The target is a bacterial plasmid stabilization protein: MSRVIFSPQTDEDLLEIAFYIAQDNPKAADSLLERMERICALNAASPEIGRRRRDLGPELCSFPVDRYGIFYFPTKRGIEVARVLHGARDIPSFF

The starting nanobody, numbered sequentially along its chain, is: QVQLVESGGGLVQPGRSLRLSCAASGYTFRRLRMAWYRQAPGKQRELVASILFAGTTNYADSVKGRFTISRDNGKNTVYLQMNSLKPEDTAVYYCNVLFSDYWGQGTQVTVSS

The predicted pose of the binder on its target:
Amino acid sequence: MSRVIFSPQTDEDLLEIAFYIAQDNPKAADSLLERMERICALNAASPEIGRRRRDLGPELCSFPVDRYGIFYFPTKRGIEVARVLHGARDIPSFF
Amino acid sequence: QVQLVESGGGLVQPGRSLRLSCAASGYTFRRLRMAWYRQAPGKQRELVASILFAGTTNYADSVKGRFTISRDNGKNTVYLQMNSLKPEDTAVYYCNVLFSDYWGQGTQVTVSS
Repeated sequence: MSRVIFSPQTDEDLLEIAFYIAQDNPKAADSLLERMERICALNAASPEIGRRRRDLGPELCSFPVDRYGIFYFPTKRGIEVARVLHGARDIPSFF
Repeated sequence: QVQLVESGGGLVQPGRSLRLSCAASGYTFRRLRMAWYRQAPGKQRELVASILFAGTTNYADSVKGRFTISRDNGKNTVYLQMNSLKPEDTAVYYCNVLFSDYWGQGTQVTVSS
């Protein structure tokens, strides 16, 4: 059974994103979080579907969800999610 | 489908404590982002506490230092420990999957001498 582990920084990333969206559209915030959970589960079950990001660090992978990227490390049992960042941000500065 | 059932409410004297429980069933990922809200008569429902995917917690200013949200993933249960209760804490307390339309039926907490 594959496993998804979230980092504390990812909680902070998701809270910031979800509150920003929910100011105008609470249902969109819920939908985004649901899609992120589902995408994380897919990547945990099939680690090869994400993009390897050797440009950002060893073992780091990413996968897009809407305007955001999920950044994670493959593990023996699945993945560990490190960050969730908006695609317009200066991604390298966070790694 | 997610189902949420709150328990642990009651009538207590000011200064005492209560522990609320929220038993969740359904798909496990949705239990990772949970919240407690409360609604006093004639007032809008307000966020009291939340807990996110890695266990990060947030609290309303009115309850900081007195209330603690926690969860036990093995029991699919979220808790709200309420210490130093005040009459102003009197409300129906609701468990919620944060940002969603999934709500429990609520449990009444009454703080009165």

Every structure and binding outcome here is a computer prediction, and none has been measured.

We begin with L52F, in the binder's CDR2. The edited binder should bind more avidly than the starting sequence. The leucine rests against target D11 and L15, while phenylalanine keeps both and also reaches target L14 and L33. Filling out this hydrophobic patch seems to outweigh the losses elsewhere, including the salt bridges from binder R30 to target D30 and E34. The variant becomes the parent sequence, the best design so far, on which we build.

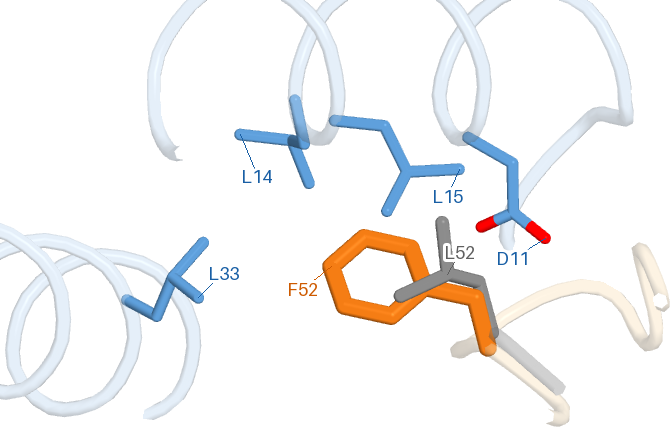
L52F beside target D11, L14, L15 and L33, with the old side chain in gray, the new in orange and target residues in blue. Throughout, dashed lines are the polar contacts of just the one model drawn; the discussion ignores those that don't recur across predictions.

The next round tries R33M, in CDR1, and it is predicted to destabilize the complex greatly. The arginine does two jobs, lying against target L33 and forming a salt bridge with target D30. Methionine manages only the first, which suggests that the charge matters. Binder F52 also loses touch with target L33. We keep the arginine.

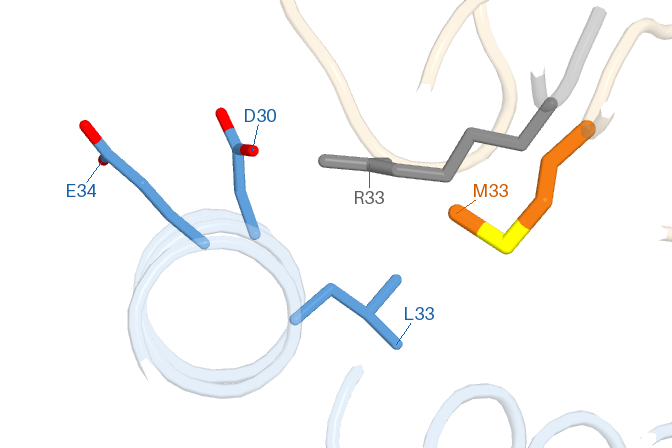
R33M with target D30, L33 and E34.

With R33Y, the predicted association is strongly disfavored relative to the parent sequence. Tyrosine offers a ring and a hydroxyl, but no positive charge for target D30. No reliable pose emerges, so we have no new contacts to inspect, and the edit is dropped.

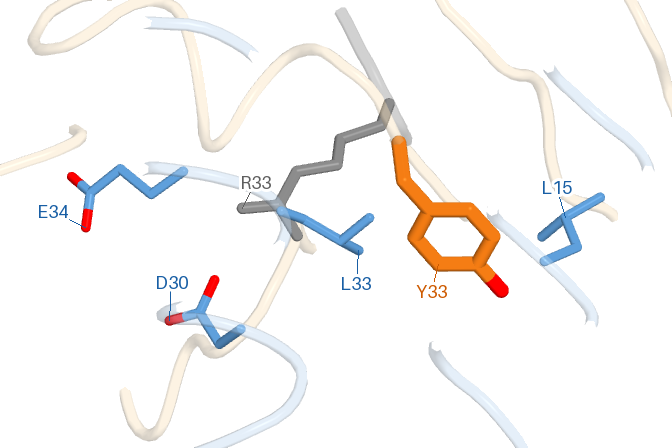
R33Y laid onto the earlier pose, with target L15, D30, L33 and E34.

Now we take two edits together, F53R in CDR2 and S100R in CDR3. The modelled bond with the target is much weaker than in the parent sequence. Binder F53 lies against target F6 and L14, with a backbone hydrogen bond to D11. Arginine keeps only F6 of these, adding a salt bridge to target E37 and a hydrogen bond to the V4 backbone. Binder R100 pairs with target D30 and E34, where serine only grazes D30. The new salt bridges may not repay the lost packing, though we cannot separate the edits. Neither is kept.

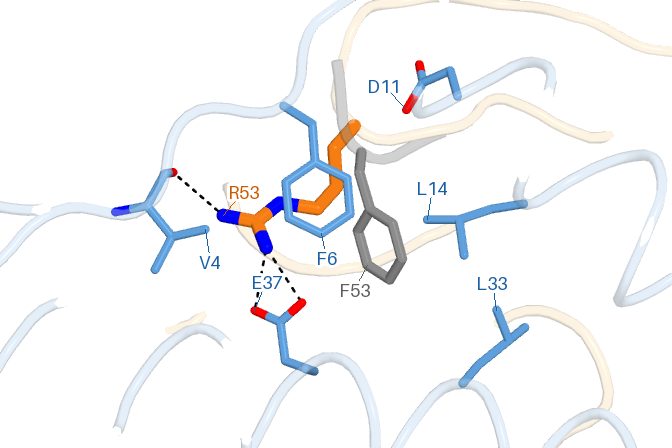
F53R with target V4, F6, D11, L14, L33 and E37.

Back in CDR2, F52N is expected to impair binding severely. Asparagine is small and polar, a poor substitute for a ring set among target L14, L15 and L33. The binder finds no dependable placement, and F52 stays.

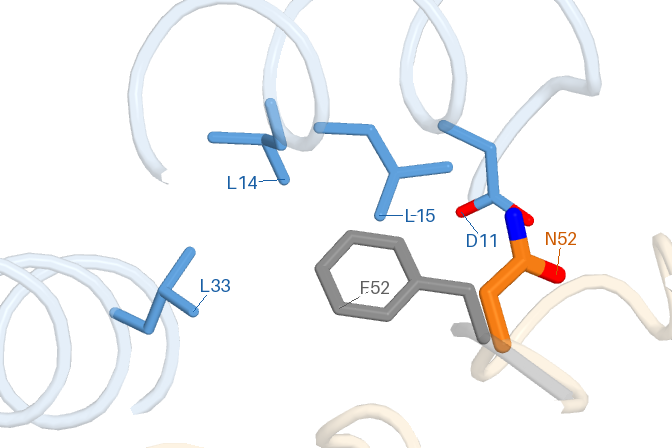
F52N laid onto the earlier pose, with target D11, L14, L15 and L33.

Adding R31Y in CDR1 and T56R in CDR2 should make binding far weaker, by prediction. In the parent sequence, binder R31 hydrogen-bonds to the backbone of target V4, and binder T56 sits against target D11, hydrogen-bonding through both backbone and side chain. A long arginine may be unable to copy that close fit, despite its complementary charge. With two edits and no trustworthy pose, the cause remains open, and both are discarded.

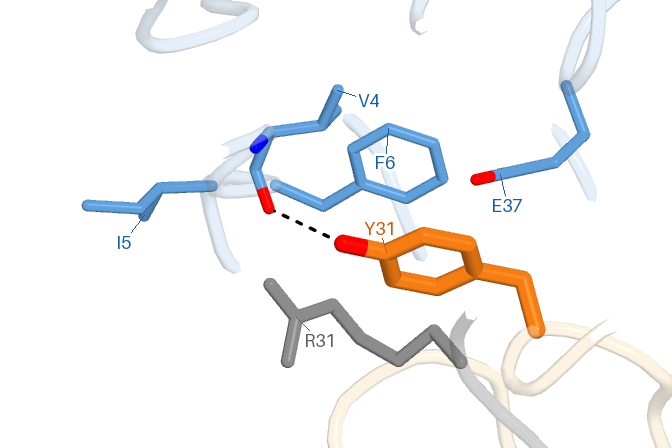
R31Y with target V4, I5, F6 and E37.

The binder with T57A, in CDR2, is expected to bind about as avidly as the parent sequence. Neither threonine nor alanine makes lasting contact with the target, which fits the lack of effect. We leave T57 in place.

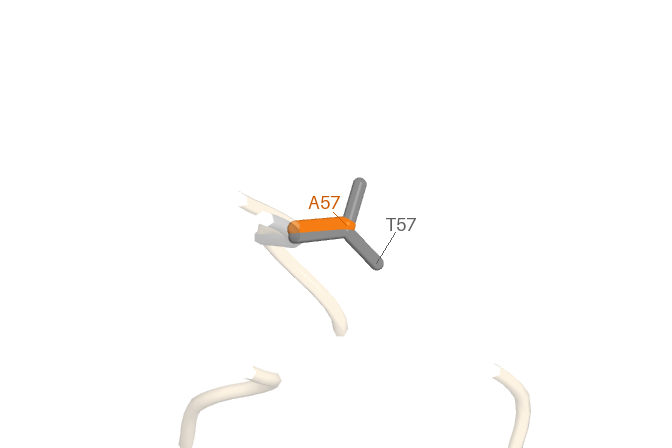
T57A, with no target residue close enough to be drawn.

Next comes R33H, which sharply destabilizes the predicted complex. Histidine is shorter than arginine and mostly uncharged at neutral pH, so it is unlikely to sustain the salt bridge to target D30. There is no convincing pose, and R33 remains.

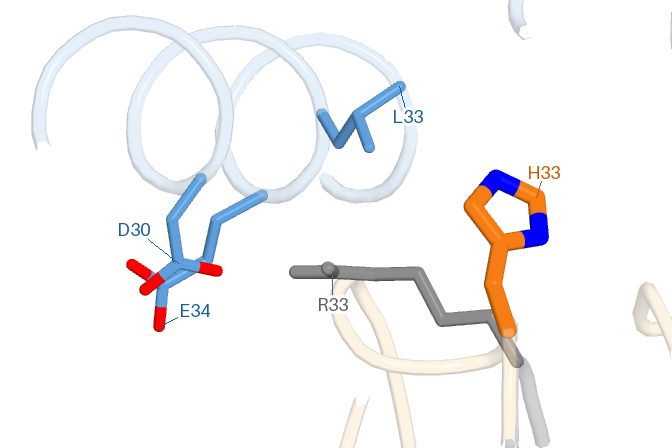
R33H laid onto the earlier pose, with target D30, L33 and E34.

For the binder carrying F29Y in CDR1 and A54T in CDR2, the computed association is disfavored relative to the parent sequence. Binder Y29 settles against target E34 and E37, where the phenylalanine has no stable contact. Binder T54 keeps the alanine's contacts with target F6 and D11 and adds a hydrogen bond to D11, but lets go of S7. Nearby, binder T56 loses its backbone hydrogen bond to D11. The branched threonine may disturb this snug loop, but either edit could be responsible, and we keep neither.

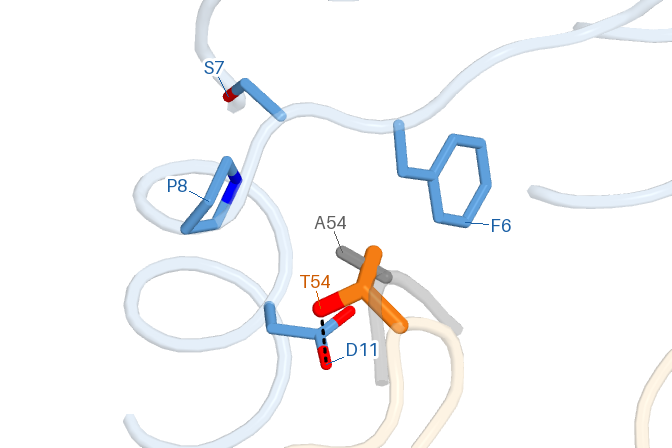
A54T with target F6, S7, P8 and D11.

In the F52W variant, the bond with the target is predicted to be weaker than in the parent sequence. Tryptophan touches the same target residues, D11, L14, L15 and L33, so the contacts alone do not explain the loss. The pose moves, however, hinting that the larger ring fits only by displacing the binder. We stay with phenylalanine.

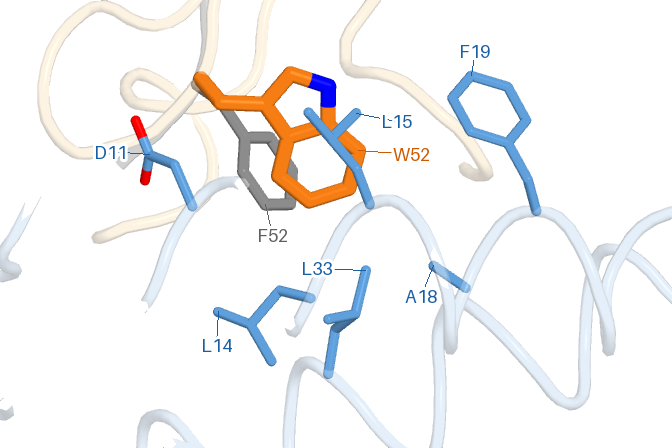
F52W with target D11, L14, L15, A18, F19 and L33.

The pair R33I and G55Y probably impairs binding heavily in the model. Isoleucine cannot form the salt bridge to target D30, and tyrosine puts bulk in CDR2 where glycine's backbone hydrogen-bonds to target D11. No reliable pose is found. Losing the arginine could be enough, given the earlier rounds, so we learn little about Y55. Both edits are set aside.

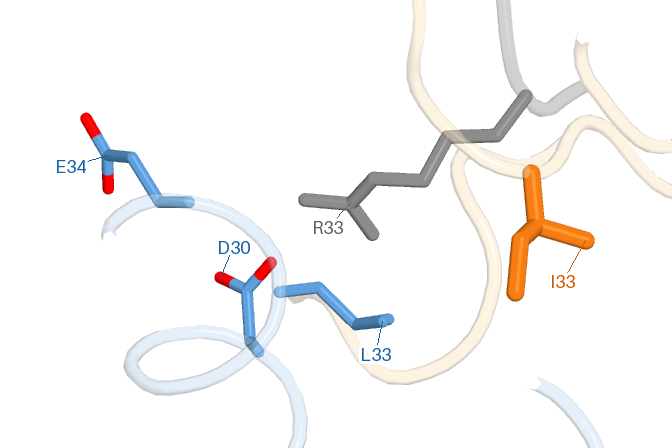
R33I with target D30, L33 and E34.

Adding R31L, in CDR1, should make predicted binding tighter. The arginine's hydrogen bond to the backbone of target V4 disappears, and leucine makes no persistent contact of its own. Its neighbors gain instead: binder F29 now meets target E37, and binder L32 meets target F6. The benefit looks indirect, perhaps from the loop settling differently. This variant is now the parent sequence.

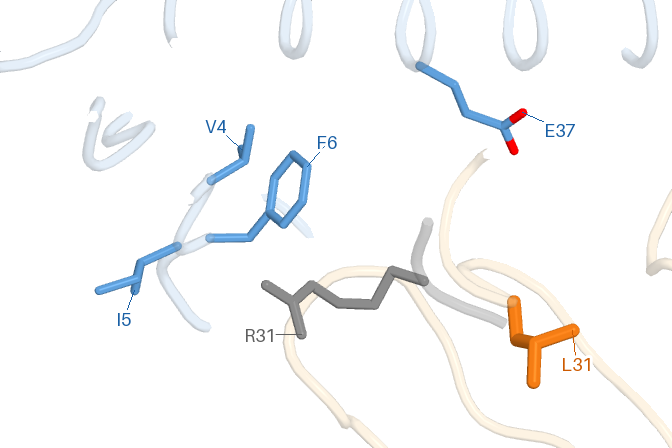
R31L with target V4, I5, F6 and E37.

The binder with F52L, which restores the original leucine, is expected to bind far less avidly than the parent sequence. Leucine retains target D11 and L15 but falls short of L14 and L33, and the newly gained contacts of binder F29 and L32 vanish too. Beside the asparagine and tryptophan results, this suggests a site that needs a hydrophobic group of about phenylalanine's size. F52 is retained.

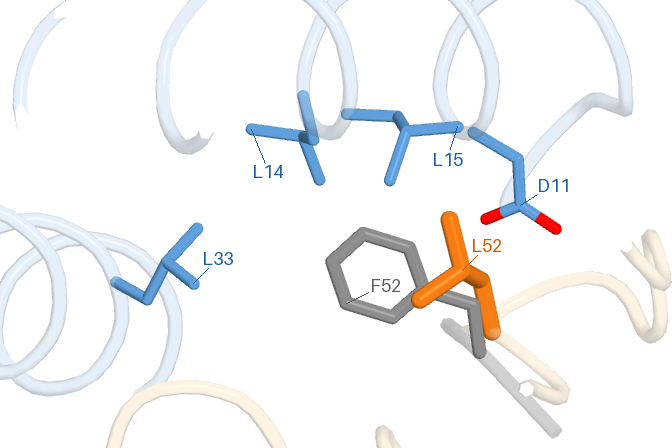
F52L with target D11, L14, L15 and L33.

This round combines R30G in CDR1 with L98F in CDR3, and the pair is predicted to stabilize the complex. In the parent sequence, binder R30 leans on target V4 and hydrogen-bonds to its backbone, and glycine gives that up. Binder F98 just brushes target L15 and F19, where leucine has no consistent contact. A freer CDR1 or a little more hydrophobic cover might help, but these slim contacts do not settle it, and neither edit is tested alone. Both enter the parent sequence.

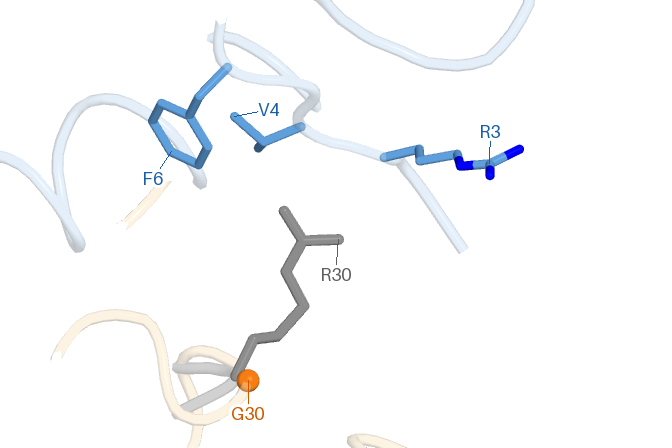
R30G with target R3, V4 and F6.

With G55D, the modelled association is about on par with the parent sequence. Glycine's backbone hydrogen bond to target D11 gives way to a glancing contact, while binder F29 picks up target A41. An aspartate so near another might be expected to repel, but any cost seems small or offset. The edit is not carried forward.

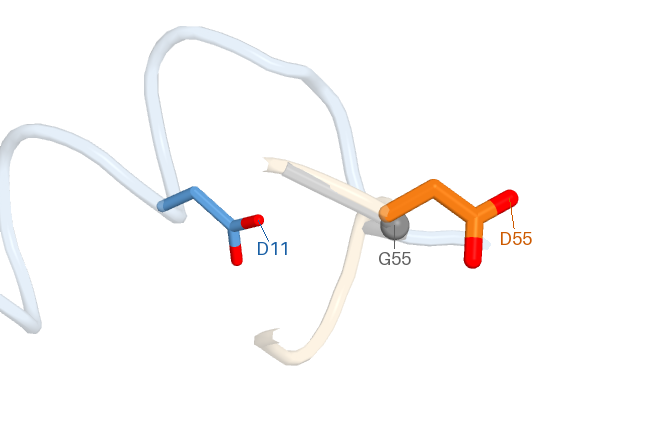
G55D with target D11.

In the variant with F53H and T56M, the computed bond with the target is far weaker than in the parent sequence. Binder F53 by now touches target F6, L14, L33 and E37, a largely hydrophobic setting that should suit the more polar histidine less well. Methionine lacks the hydroxyl that binder T56 offers target D11. Either loss could matter, and no credible pose is available to distinguish them. We drop both.

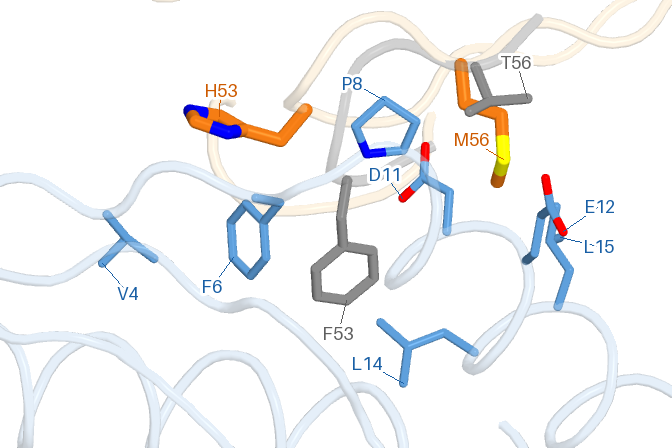
F53H and T56M laid onto the earlier pose, with target V4, F6, P8, D11, E12, L14 and L15.

Over in CDR3, F99G is expected to impair binding drastically. The phenylalanine covers target A18, F19, A22 and L33, a nonpolar stretch of helical surface. Glycine removes the ring and loosens the backbone, and the binder no longer finds a dependable pose. F99 looks like an anchor, and we keep it.

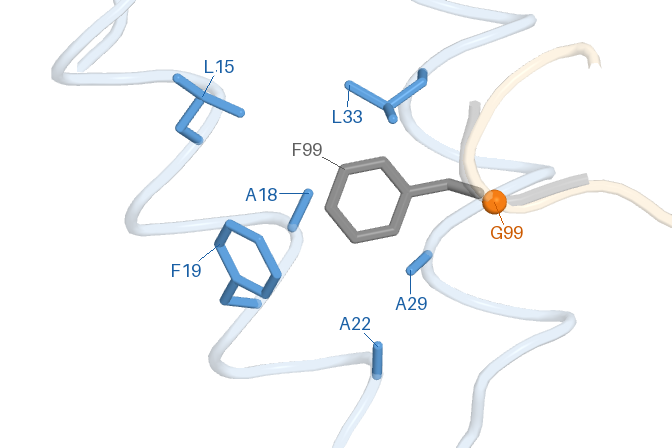
F99G laid onto the earlier pose, with target L15, A18, F19, A22, A29 and L33.

Adding L32V in CDR1 and S100W in CDR3 should make modelled binding much weaker. The binder shifts: where its L32 touches target F6 and E37, valine lands on L14, L15 and L33. Tryptophan finds no lasting partner, losing the serine's faint contact with target D30. Binder Y27 also parts from target E37, and binder F29 from target R38. The rearrangement seems costly, though we cannot pin it on one edit, and neither is kept.

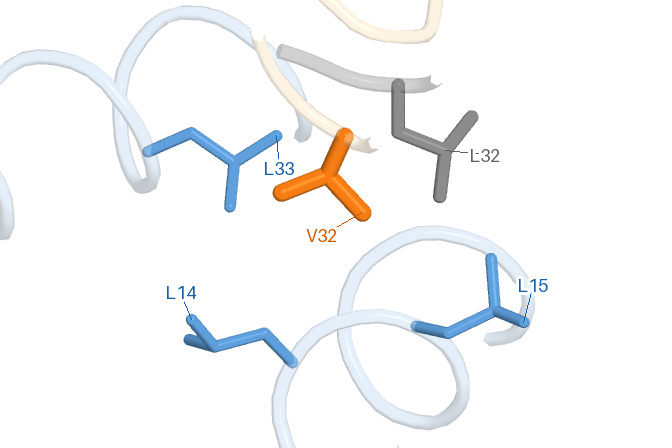
L32V with target L14, L15 and L33, the old binder laid onto the new pose.

The best design overall therefore carries R30G, R31L, L52F and L98F. It has a confidently modelled interface and is predicted to bind far better than the start: QVQLVESGGGLVQPGRSLRLSCAASGYTFGLLRMAWYRQAPGKQRELVASIFFAGTTNYADSVKGRFTISRDNGKNTVYLQMNSLKPEDTAVYYCNVFFSDYWGQGTQVTVSS

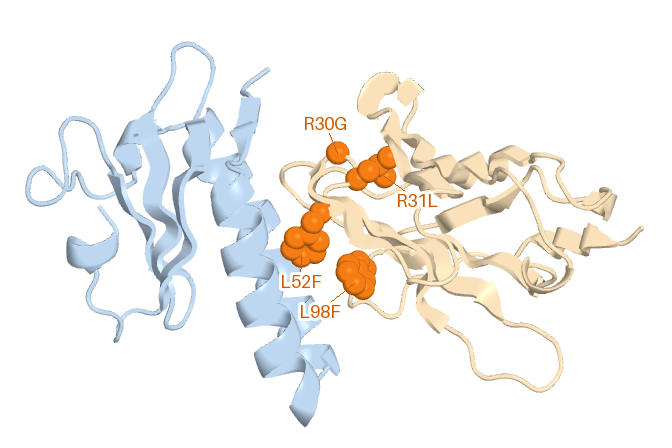
The final complex, with the target pale blue, the binder pale orange and the side chains that differ from the start as orange spheres.

So what does this target want? The predictions favor aromatic rings on its hydrophobic surface: binder F52 against target L14, L15 and L33, binder F53 against F6, L14 and L33, and binder F99 against A18, F19, A22 and L33. They also favor arginine at binder position 33, which in the best design pairs with target D30 and E37. Around target D11, they favor the compact binder stretch A54, G55 and T56, offering backbone hydrogen bonds and a hydroxyl, although position 55 tolerates aspartate. Binder Y27, F29 and L32 complete the interface around target E37, and CDR1 does better with leucine than arginine at 31.

The predictions argue against giving up the arginine at binder position 33, stripping the ring from 99, or making 52 smaller, polar or larger. Replacing binder F53 or T56 also looks risky, though that evidence comes only from paired edits. And extra salt bridges or hydrogen bonds are no guarantee of better predicted binding when they come at the expense of the existing fit.